# Shaping a minibinder for a winged helix-turn-helix regulator

The starting design is a 64-residue minibinder that lays its third helix against a helix and neighbouring strands of the target, a winged helix-turn-helix transcriptional regulator from Actinomycetes. All structures and binding changes here come from prediction, with nothing measured at the bench.

Target: MTSETIGANAADSRVLTRVGDFVPRDAWATAGVRCSIEKALDVVGTRSAMVLMREAFSGSRRFDQLVLRTGLSEPVAAKRLKQLVADGLFVQQAYRDSGTRTRLEYVLTERGRALFPVMAALMQWGDELGDGRGAMQLFHADCGEPVTSVLRCAAGHEVTLSETCARQDLPDDQG

Starting design: MSDYNLTPEERAKARRALAEYFGNSEAIKAIKAELQSRGVDDDAFGFILYEAVDELDDDDDDDR

Predicted complex (target, then binder):
Amino acid sequence: MTSETIGANAADSRVLTRVGDFVPRDAWATAGVRCSIEKALDVVGTRSAMVLMREAFSGSRRFDQLVLRTGLSEPVAAKRLKQLVADGLFVQQAYRDSGTRTRLEYVLTERGRALFPVMAALMQWGDELGDGRGAMQLFHADCGEPVTSVLRCAAGHEVTLSETCARQDLPDDQG
Amino acid sequence: MSDYNLTPEERAKARRALAEYFGNSEAIKAIKAELQSRGVDDDAFGFILYEAVDELDDDDDDDR
Repeated sequence: MTSETIGANAADSRVLTRVGDFVPRDAWATAGVRCSIEKALDVVGTRSAMVLMREAFSGSRRFDQLVLRTGLSEPVAAKRLKQLVADGLFVQQAYRDSGTRTRLEYVLTERGRALFPVMAALMQWGDELGDGRGAMQLFHADCGEPVTSVLRCAAGHEVTLSETCARQDLPDDQG
Repeated sequence: MSDYNLTPEERAKARRALAEYFGNSEAIKAIKAELQSRGVDDDAFGFILYEAVDELDDDDDDDR
């Protein structure tokens, strides 16, 4: 890392290194850019959204199952499910049970399933906050070993926080 | 329609009542009990409640 390209040298290896100029948040709005973390939290930034997603990954599809297994009140579950459908994480799907009744299920979309790595990382970090134990264990179906969340660069290296650099990439610079 | 045992008018009335009392847990419970007496099961109730969300004026979210 060269001191010439960084406005403020990183004196603390416990943080990532900023490279190049970082503009104030007001300039983001002028460039029409929203923070990707904020975009994600608009969708899953509530406890109810994340516990519903957790149960959906576990195979719960019916409203009564989702309510029972999350412990949410029925109004909260209904409201959140509608928001998650509107955000494209679920679709409602008709099915018939053994009788002639038509019922509805909430089925994860590809976008919804793509949240799984985020949920797994959150679970791993959450297990470490308490006494280190969680109720749910994730393991690889073939080899049986625990699933862990890691960061890798595009060349396949595992990277730590102190090995990570960030720069701003705003549209008025890149088009 | 036979899955709900409700006419379209009855279902619309239930949806409006659920929206009106959406933040009142005792009222929701009472409405649910009434619908269950007519053969509306938990999943069907959930769908009617889901539809009622579109009629809410809700700027307060109780997130658990």

Along helix 3, the binder's Phe45, Leu49, Tyr50 and Val53 cover the target helix running from Glu74 to Val85, while its Phe47 reaches the strands. The binder's Phe22 and Ile28 rest on the target's Pro75, and salt bridges flank this core. Each mutant is compared with the template, the best design up to that point.

## The middle of helix 3 and the tail

Y50M is expected to be a far weaker binder than the starting design. The binder's Tyr50 bridges helix and strands, contacting the target's Leu81, Lys82, Val85, Gln92 and Tyr106. With methionine, the binder cannot be placed reliably, which suggests that a slim, flexible chain is a poor substitute for the broad ring.

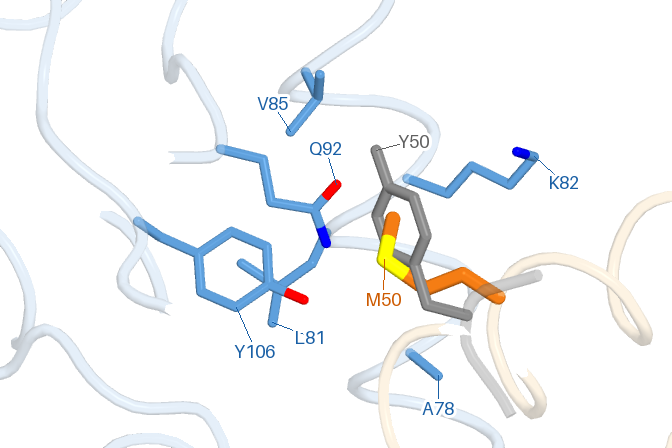
Y50M beside the target's Ala78, Leu81, Lys82, Val85, Gln92 and Tyr106, with the old side chain gray, the new one orange and target residues blue. These views use one predicted model apiece and draw its polar contacts as dashes; the text counts only contacts that most of the models share.

R64E leaves predicted binding about the same. The binder's terminal Arg64 only brushes the target's Arg47, Ser48 and Leu72, and glutamate finds no lasting partner. The binder's Asp63 also loses a hydrogen bond to Ser48, at no evident cost.

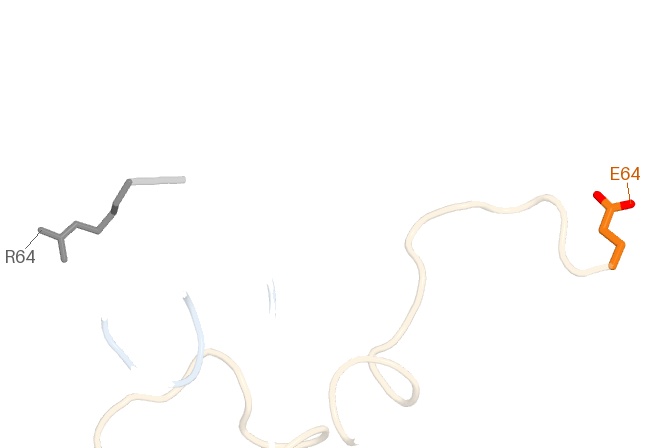
R64E, with the old binder laid onto the new pose and no target residue near enough to draw.

R64L is likewise level with the template by the score. Leucine grazes the target's Val76 and Lys79 instead, and the binder's Asp60 gains a backbone hydrogen bond to Lys79. Positive, negative and nonpolar residues fare alike here, as one might expect of a loose chain end.

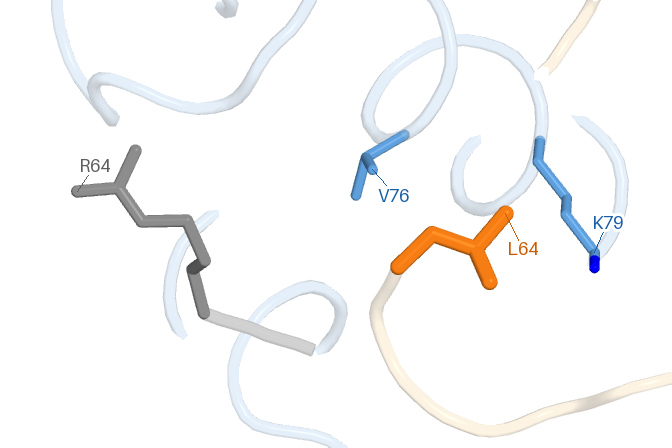
R64L near the target's Val76 and Lys79, with the old binder laid onto the new pose.

## The target's strand and Pro75

F47E is predicted to stabilize the complex. The binder's Phe47 lies against the target's Gln92 and Leu104. Glutamate gives up Gln92 but keeps the Leu104 contact and hydrogen-bonds to that residue's backbone. An exposed strand backbone offers polar groups that a phenyl ring cannot satisfy, which probably explains the gain. F47E enters the template.

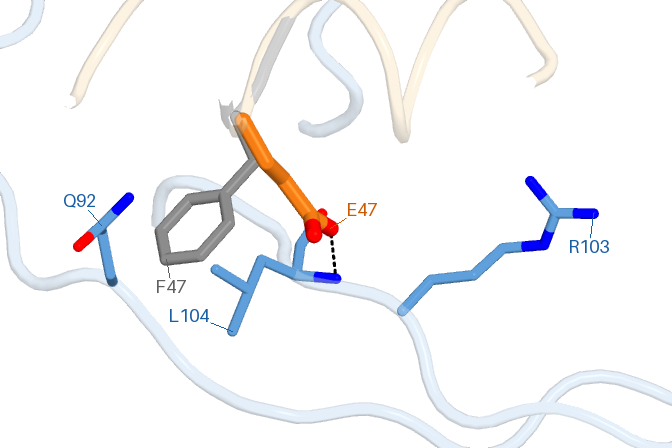
F47E with the target's Gln92, Arg103 and Leu104.

With F22W, predicted binding is stronger. In the template, the binder's loop residue Phe22 touches the target's Pro75 and Lys79, whereas tryptophan touches only Pro75. Elsewhere, the binder's Asp3 gains a salt bridge to the target's Arg103 and its Tyr50 a backbone hydrogen bond to Lys82, while some helix 3 packing is lost. Aromatic rings stack well on proline, but the benefit could also come from this resettling. The template now carries F22W+F47E.

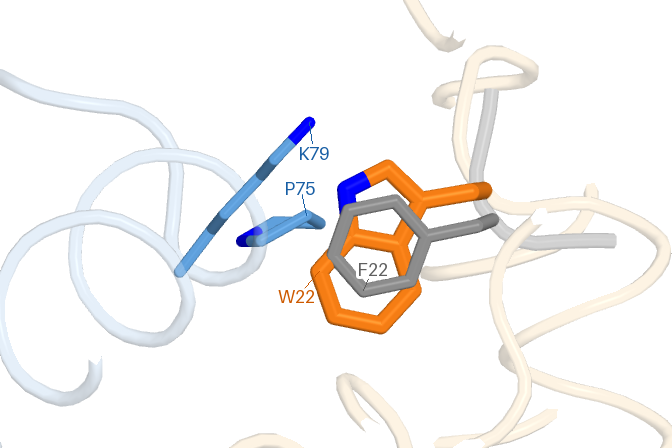
F22W with the target's Pro75 and Lys79.

## Along the face of helix 3

Y50M, made in this new template, is expected to hurt. Methionine keeps the target's Lys82 and Tyr106 and picks up Ala78, but misses the Val85 and Gln92 contacts of tyrosine. The binder's Glu47 also loses its hydrogen bond to the target's Leu104. The penalty is milder than before, yet the ring's reach still seems to matter.

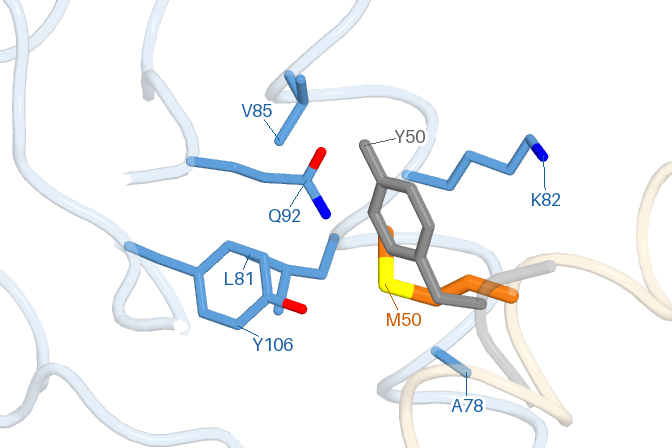
Y50M with the target's Ala78, Leu81, Lys82, Val85, Gln92 and Tyr106.

F45K is predicted to destabilize the complex severely. The binder's Phe45 leans on the target's Glu74, so lysine might seem to offer a salt bridge, but no dependable binding mode emerges. The ring may be needed to cover the nonpolar part of Glu74 or to support the binder's own fold.

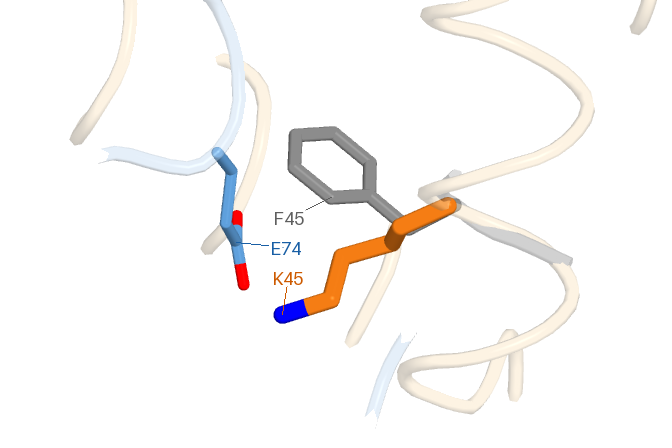
F45K beside the target's Glu74.

Y50D is far inferior by the score. Tyrosine's contacts with the target's Lys82, Val85, Gln92 and Tyr106 give way to an uncertain placement of the binder. Aspartate is short and costly to bury, and the nearby lysine apparently cannot compensate.

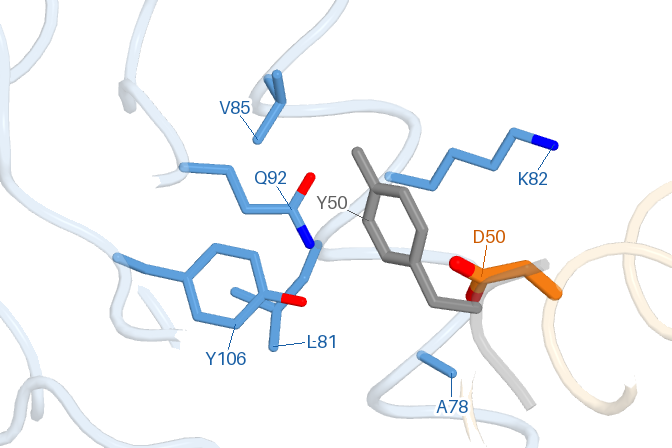
Y50D among the target's Ala78, Leu81, Lys82, Val85, Gln92 and Tyr106.

Predicted binding is weaker with E47Y. Tyrosine still rests on the target's Leu104, but glutamate's hydrogen bond to the backbone there disappears. Both aromatics tried at this position trail glutamate, supporting the idea that the polar contact is worth more than a ring.

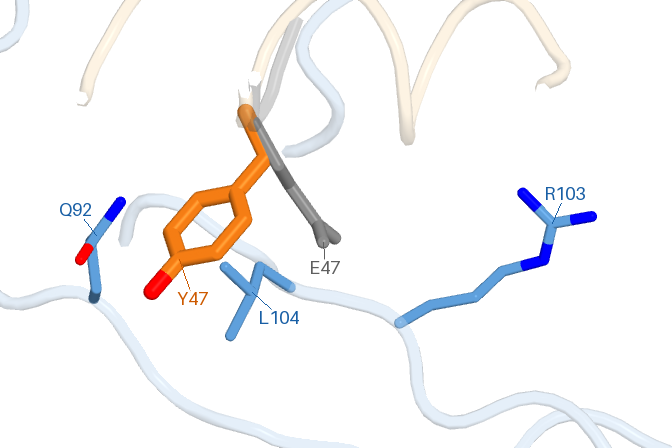
E47Y with the target's Gln92, Arg103 and Leu104.

L49W is expected to be a much weaker binder. The binder's Leu49 nestles against the target's Glu74, Pro75 and Ala78. Tryptophan loses Ala78 and the whole binder shifts, with its Ile28 and Lys32 no longer packing against Pro75 and Glu74, respectively. The large ring probably does not fit.

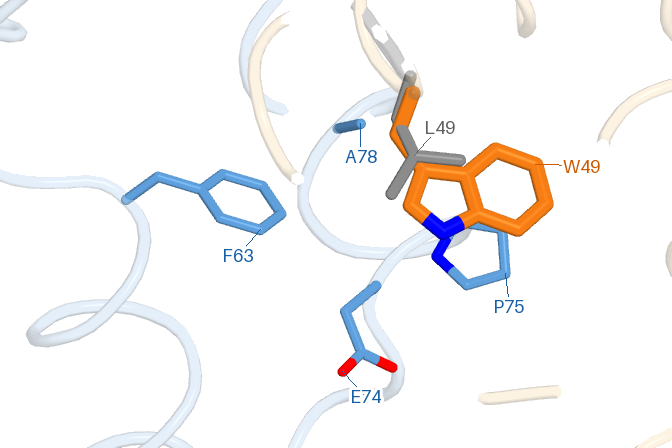
L49W with the target's Phe63, Glu74, Pro75 and Ala78.

## Around the target's Lys79

D60A makes no appreciable difference to predicted binding. The binder's Asp60 has a backbone hydrogen bond to the target's Lys79, which alanine merely skims. A salt bridge from the binder's Asp63 to the target's Arg80 also goes, so these tail contacts appear dispensable.

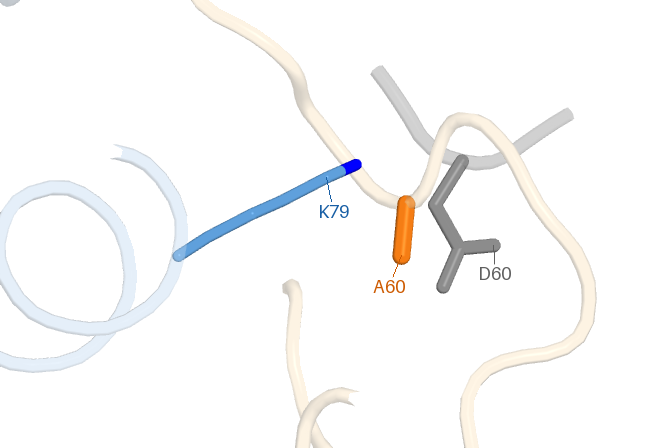
D60A near the target's Lys79.

V53Q is expected to hurt badly. The binder's Val53 sits against the target's Lys79 and Lys82, and the glutamine mutant has no convincing docked arrangement. Lysines have long hydrocarbon stems, which likely suit compact, nonpolar valine better than a longer polar side chain.

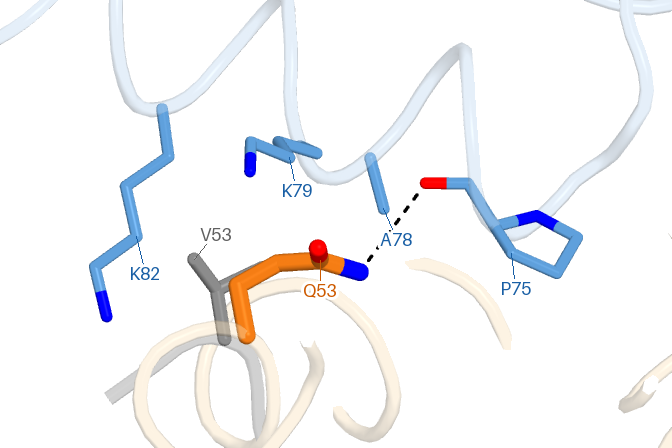
V53Q with the target's Pro75, Ala78, Lys79 and Lys82.

## The start of helix 3

D43N is superior by the score. The binder's Asp43 hydrogen-bonds to the backbone of the target's Phe63 and Asp64 and forms a salt bridge with Arg62, but it also puts a negative charge beside Asp64. Asparagine keeps the backbone bonds and adds a hydrogen bond to Asp64. Trading repulsion for that bond seems to outweigh losing the salt bridge and a contact with the target's Arg103. D43N joins F22W+F47E in the template.

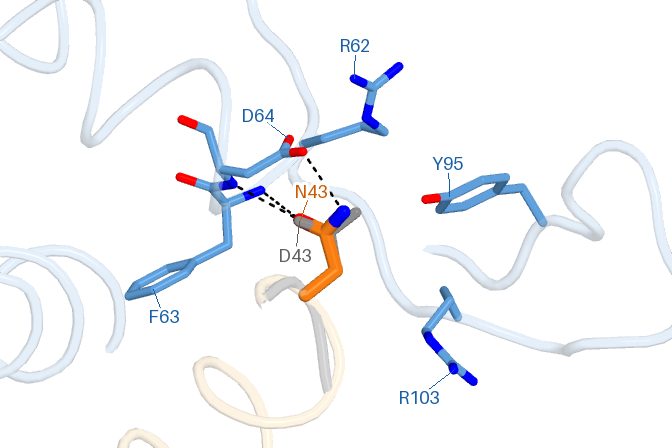
D43N with the target's Arg62, Phe63, Asp64, Tyr95 and Arg103.

## The tail and the helix it follows

D63R is predicted neither to stabilize nor to destabilize the complex. The binder's Asp63 now only grazes the target's Val76, and arginine makes similarly faint contact with Thr46 and Arg80. Charge seems to count for little at such a loosely held position.

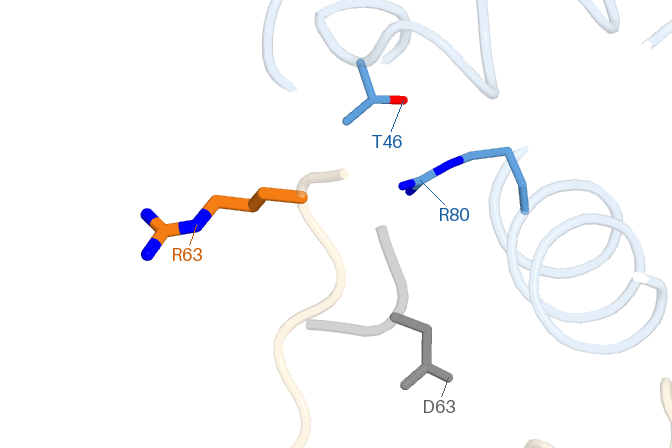
D63R near the target's Thr46 and Arg80, with the old binder laid onto the new pose.

For L49S, predicted binding is far weaker. Serine abandons leucine's contacts with the target's Glu74 and Pro75 and scarcely reaches Ala78. The binder's Asn43 also loses its hydrogen bond to the target's Asp64. Together with L49W, this points to a site that needs a medium-sized nonpolar residue.

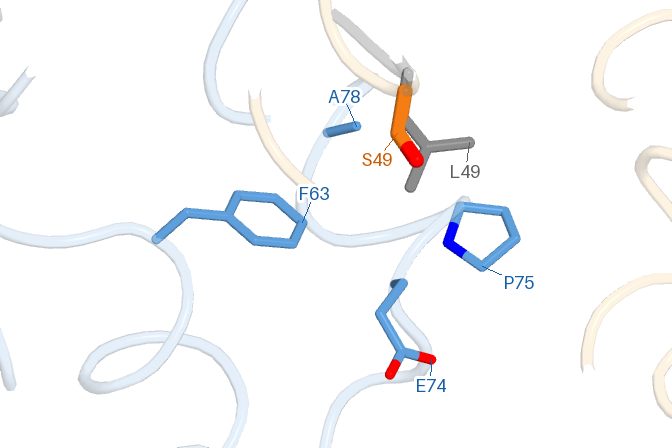
L49S with the target's Phe63, Glu74, Pro75 and Ala78.

D57P is expected neither to help nor to hurt. Neither residue holds on to the target, and the loop beyond the binder's helix 3 apparently accommodates proline's restricted backbone.

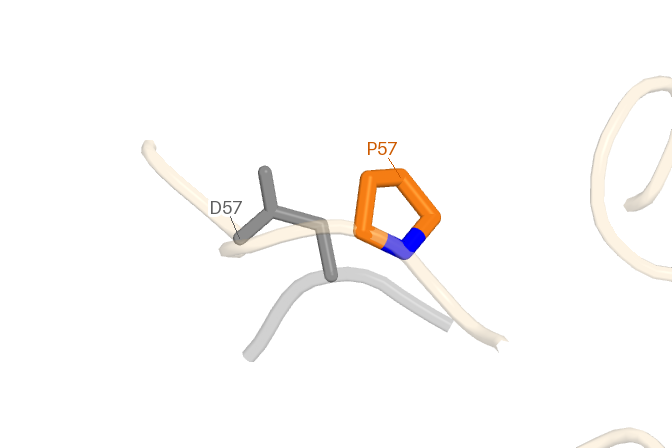
D57P, with no target residue close enough to draw.

D60V scores about the same as the template. The backbone hydrogen bond from the binder's Asp60 to the target's Lys79 vanishes and valine makes no lasting contact, reinforcing the lesson of D60A.

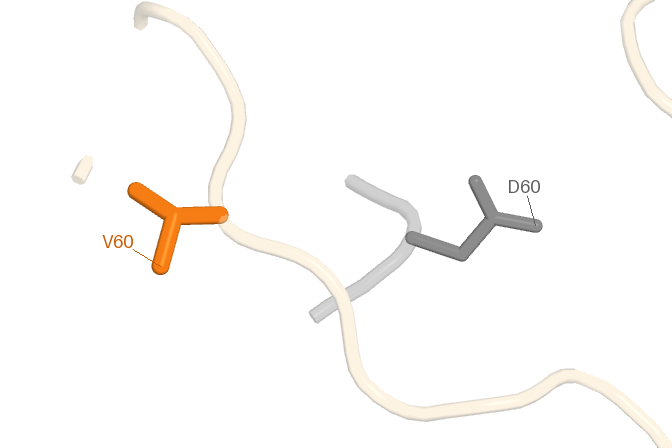
D60V, with the old binder laid onto the new pose and no target residue within drawing range.

D54E is expected to bind about as well as the template. The binder's Asp54 forms a salt bridge with the target's Lys82, which glutamate preserves while adding some packing. A flexible lysine can presumably meet either length of acid.

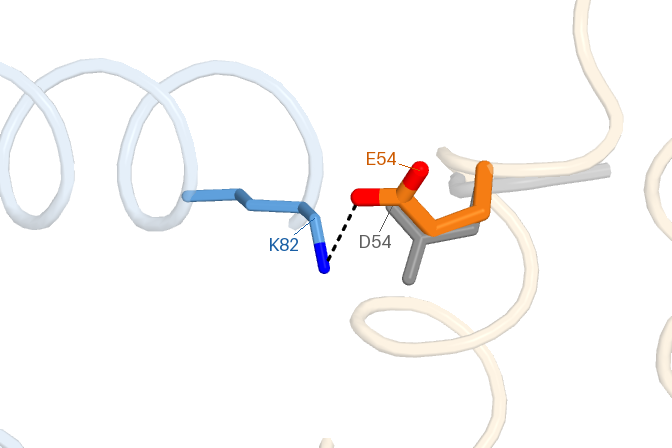
D54E with the target's Lys82.

## The whole interface

The best design is F22W+D43N+F47E. Its predicted binding is far stronger than that of the starting design, and its interface is modelled with confidence.

Final design: MSDYNLTPEERAKARRALAEYWGNSEAIKAIKAELQSRGVDDNAFGEILYEAVDELDDDDDDDR

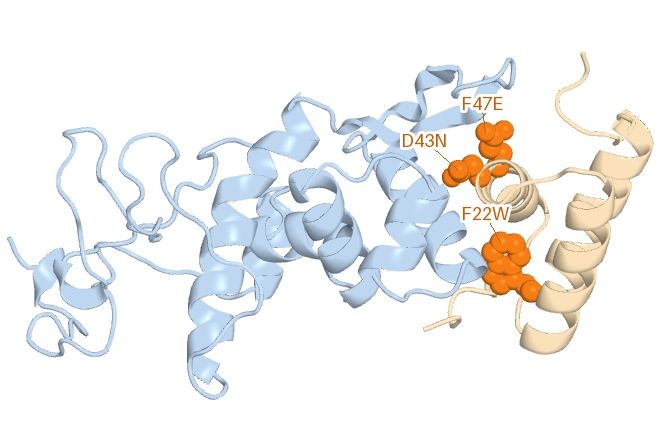
The whole final complex, with the target pale blue, the binder pale orange and the side chains of F22W+D43N+F47E as orange spheres.

The predictions favor a binder whose helix 3 carries the interface with closely fitted, largely nonpolar side chains: Phe45 on the target's Glu74, Leu49 by Pro75 and Ala78, Tyr50 spanning helix and strands, and Val53 against Lys79 and Lys82. They disfavor charge at positions 45 and 50, losing the ring at 50, a much larger or smaller residue at 49, and a longer polar one at 53.

Around that core, they favor tryptophan at position 22 against the target's Pro75, glutamate rather than an aromatic at 47 to bond with the Leu104 backbone, and neutral asparagine rather than an acid at 43 beside Asp64. Either acid serves at position 54, while the tail positions tested show no predicted preference.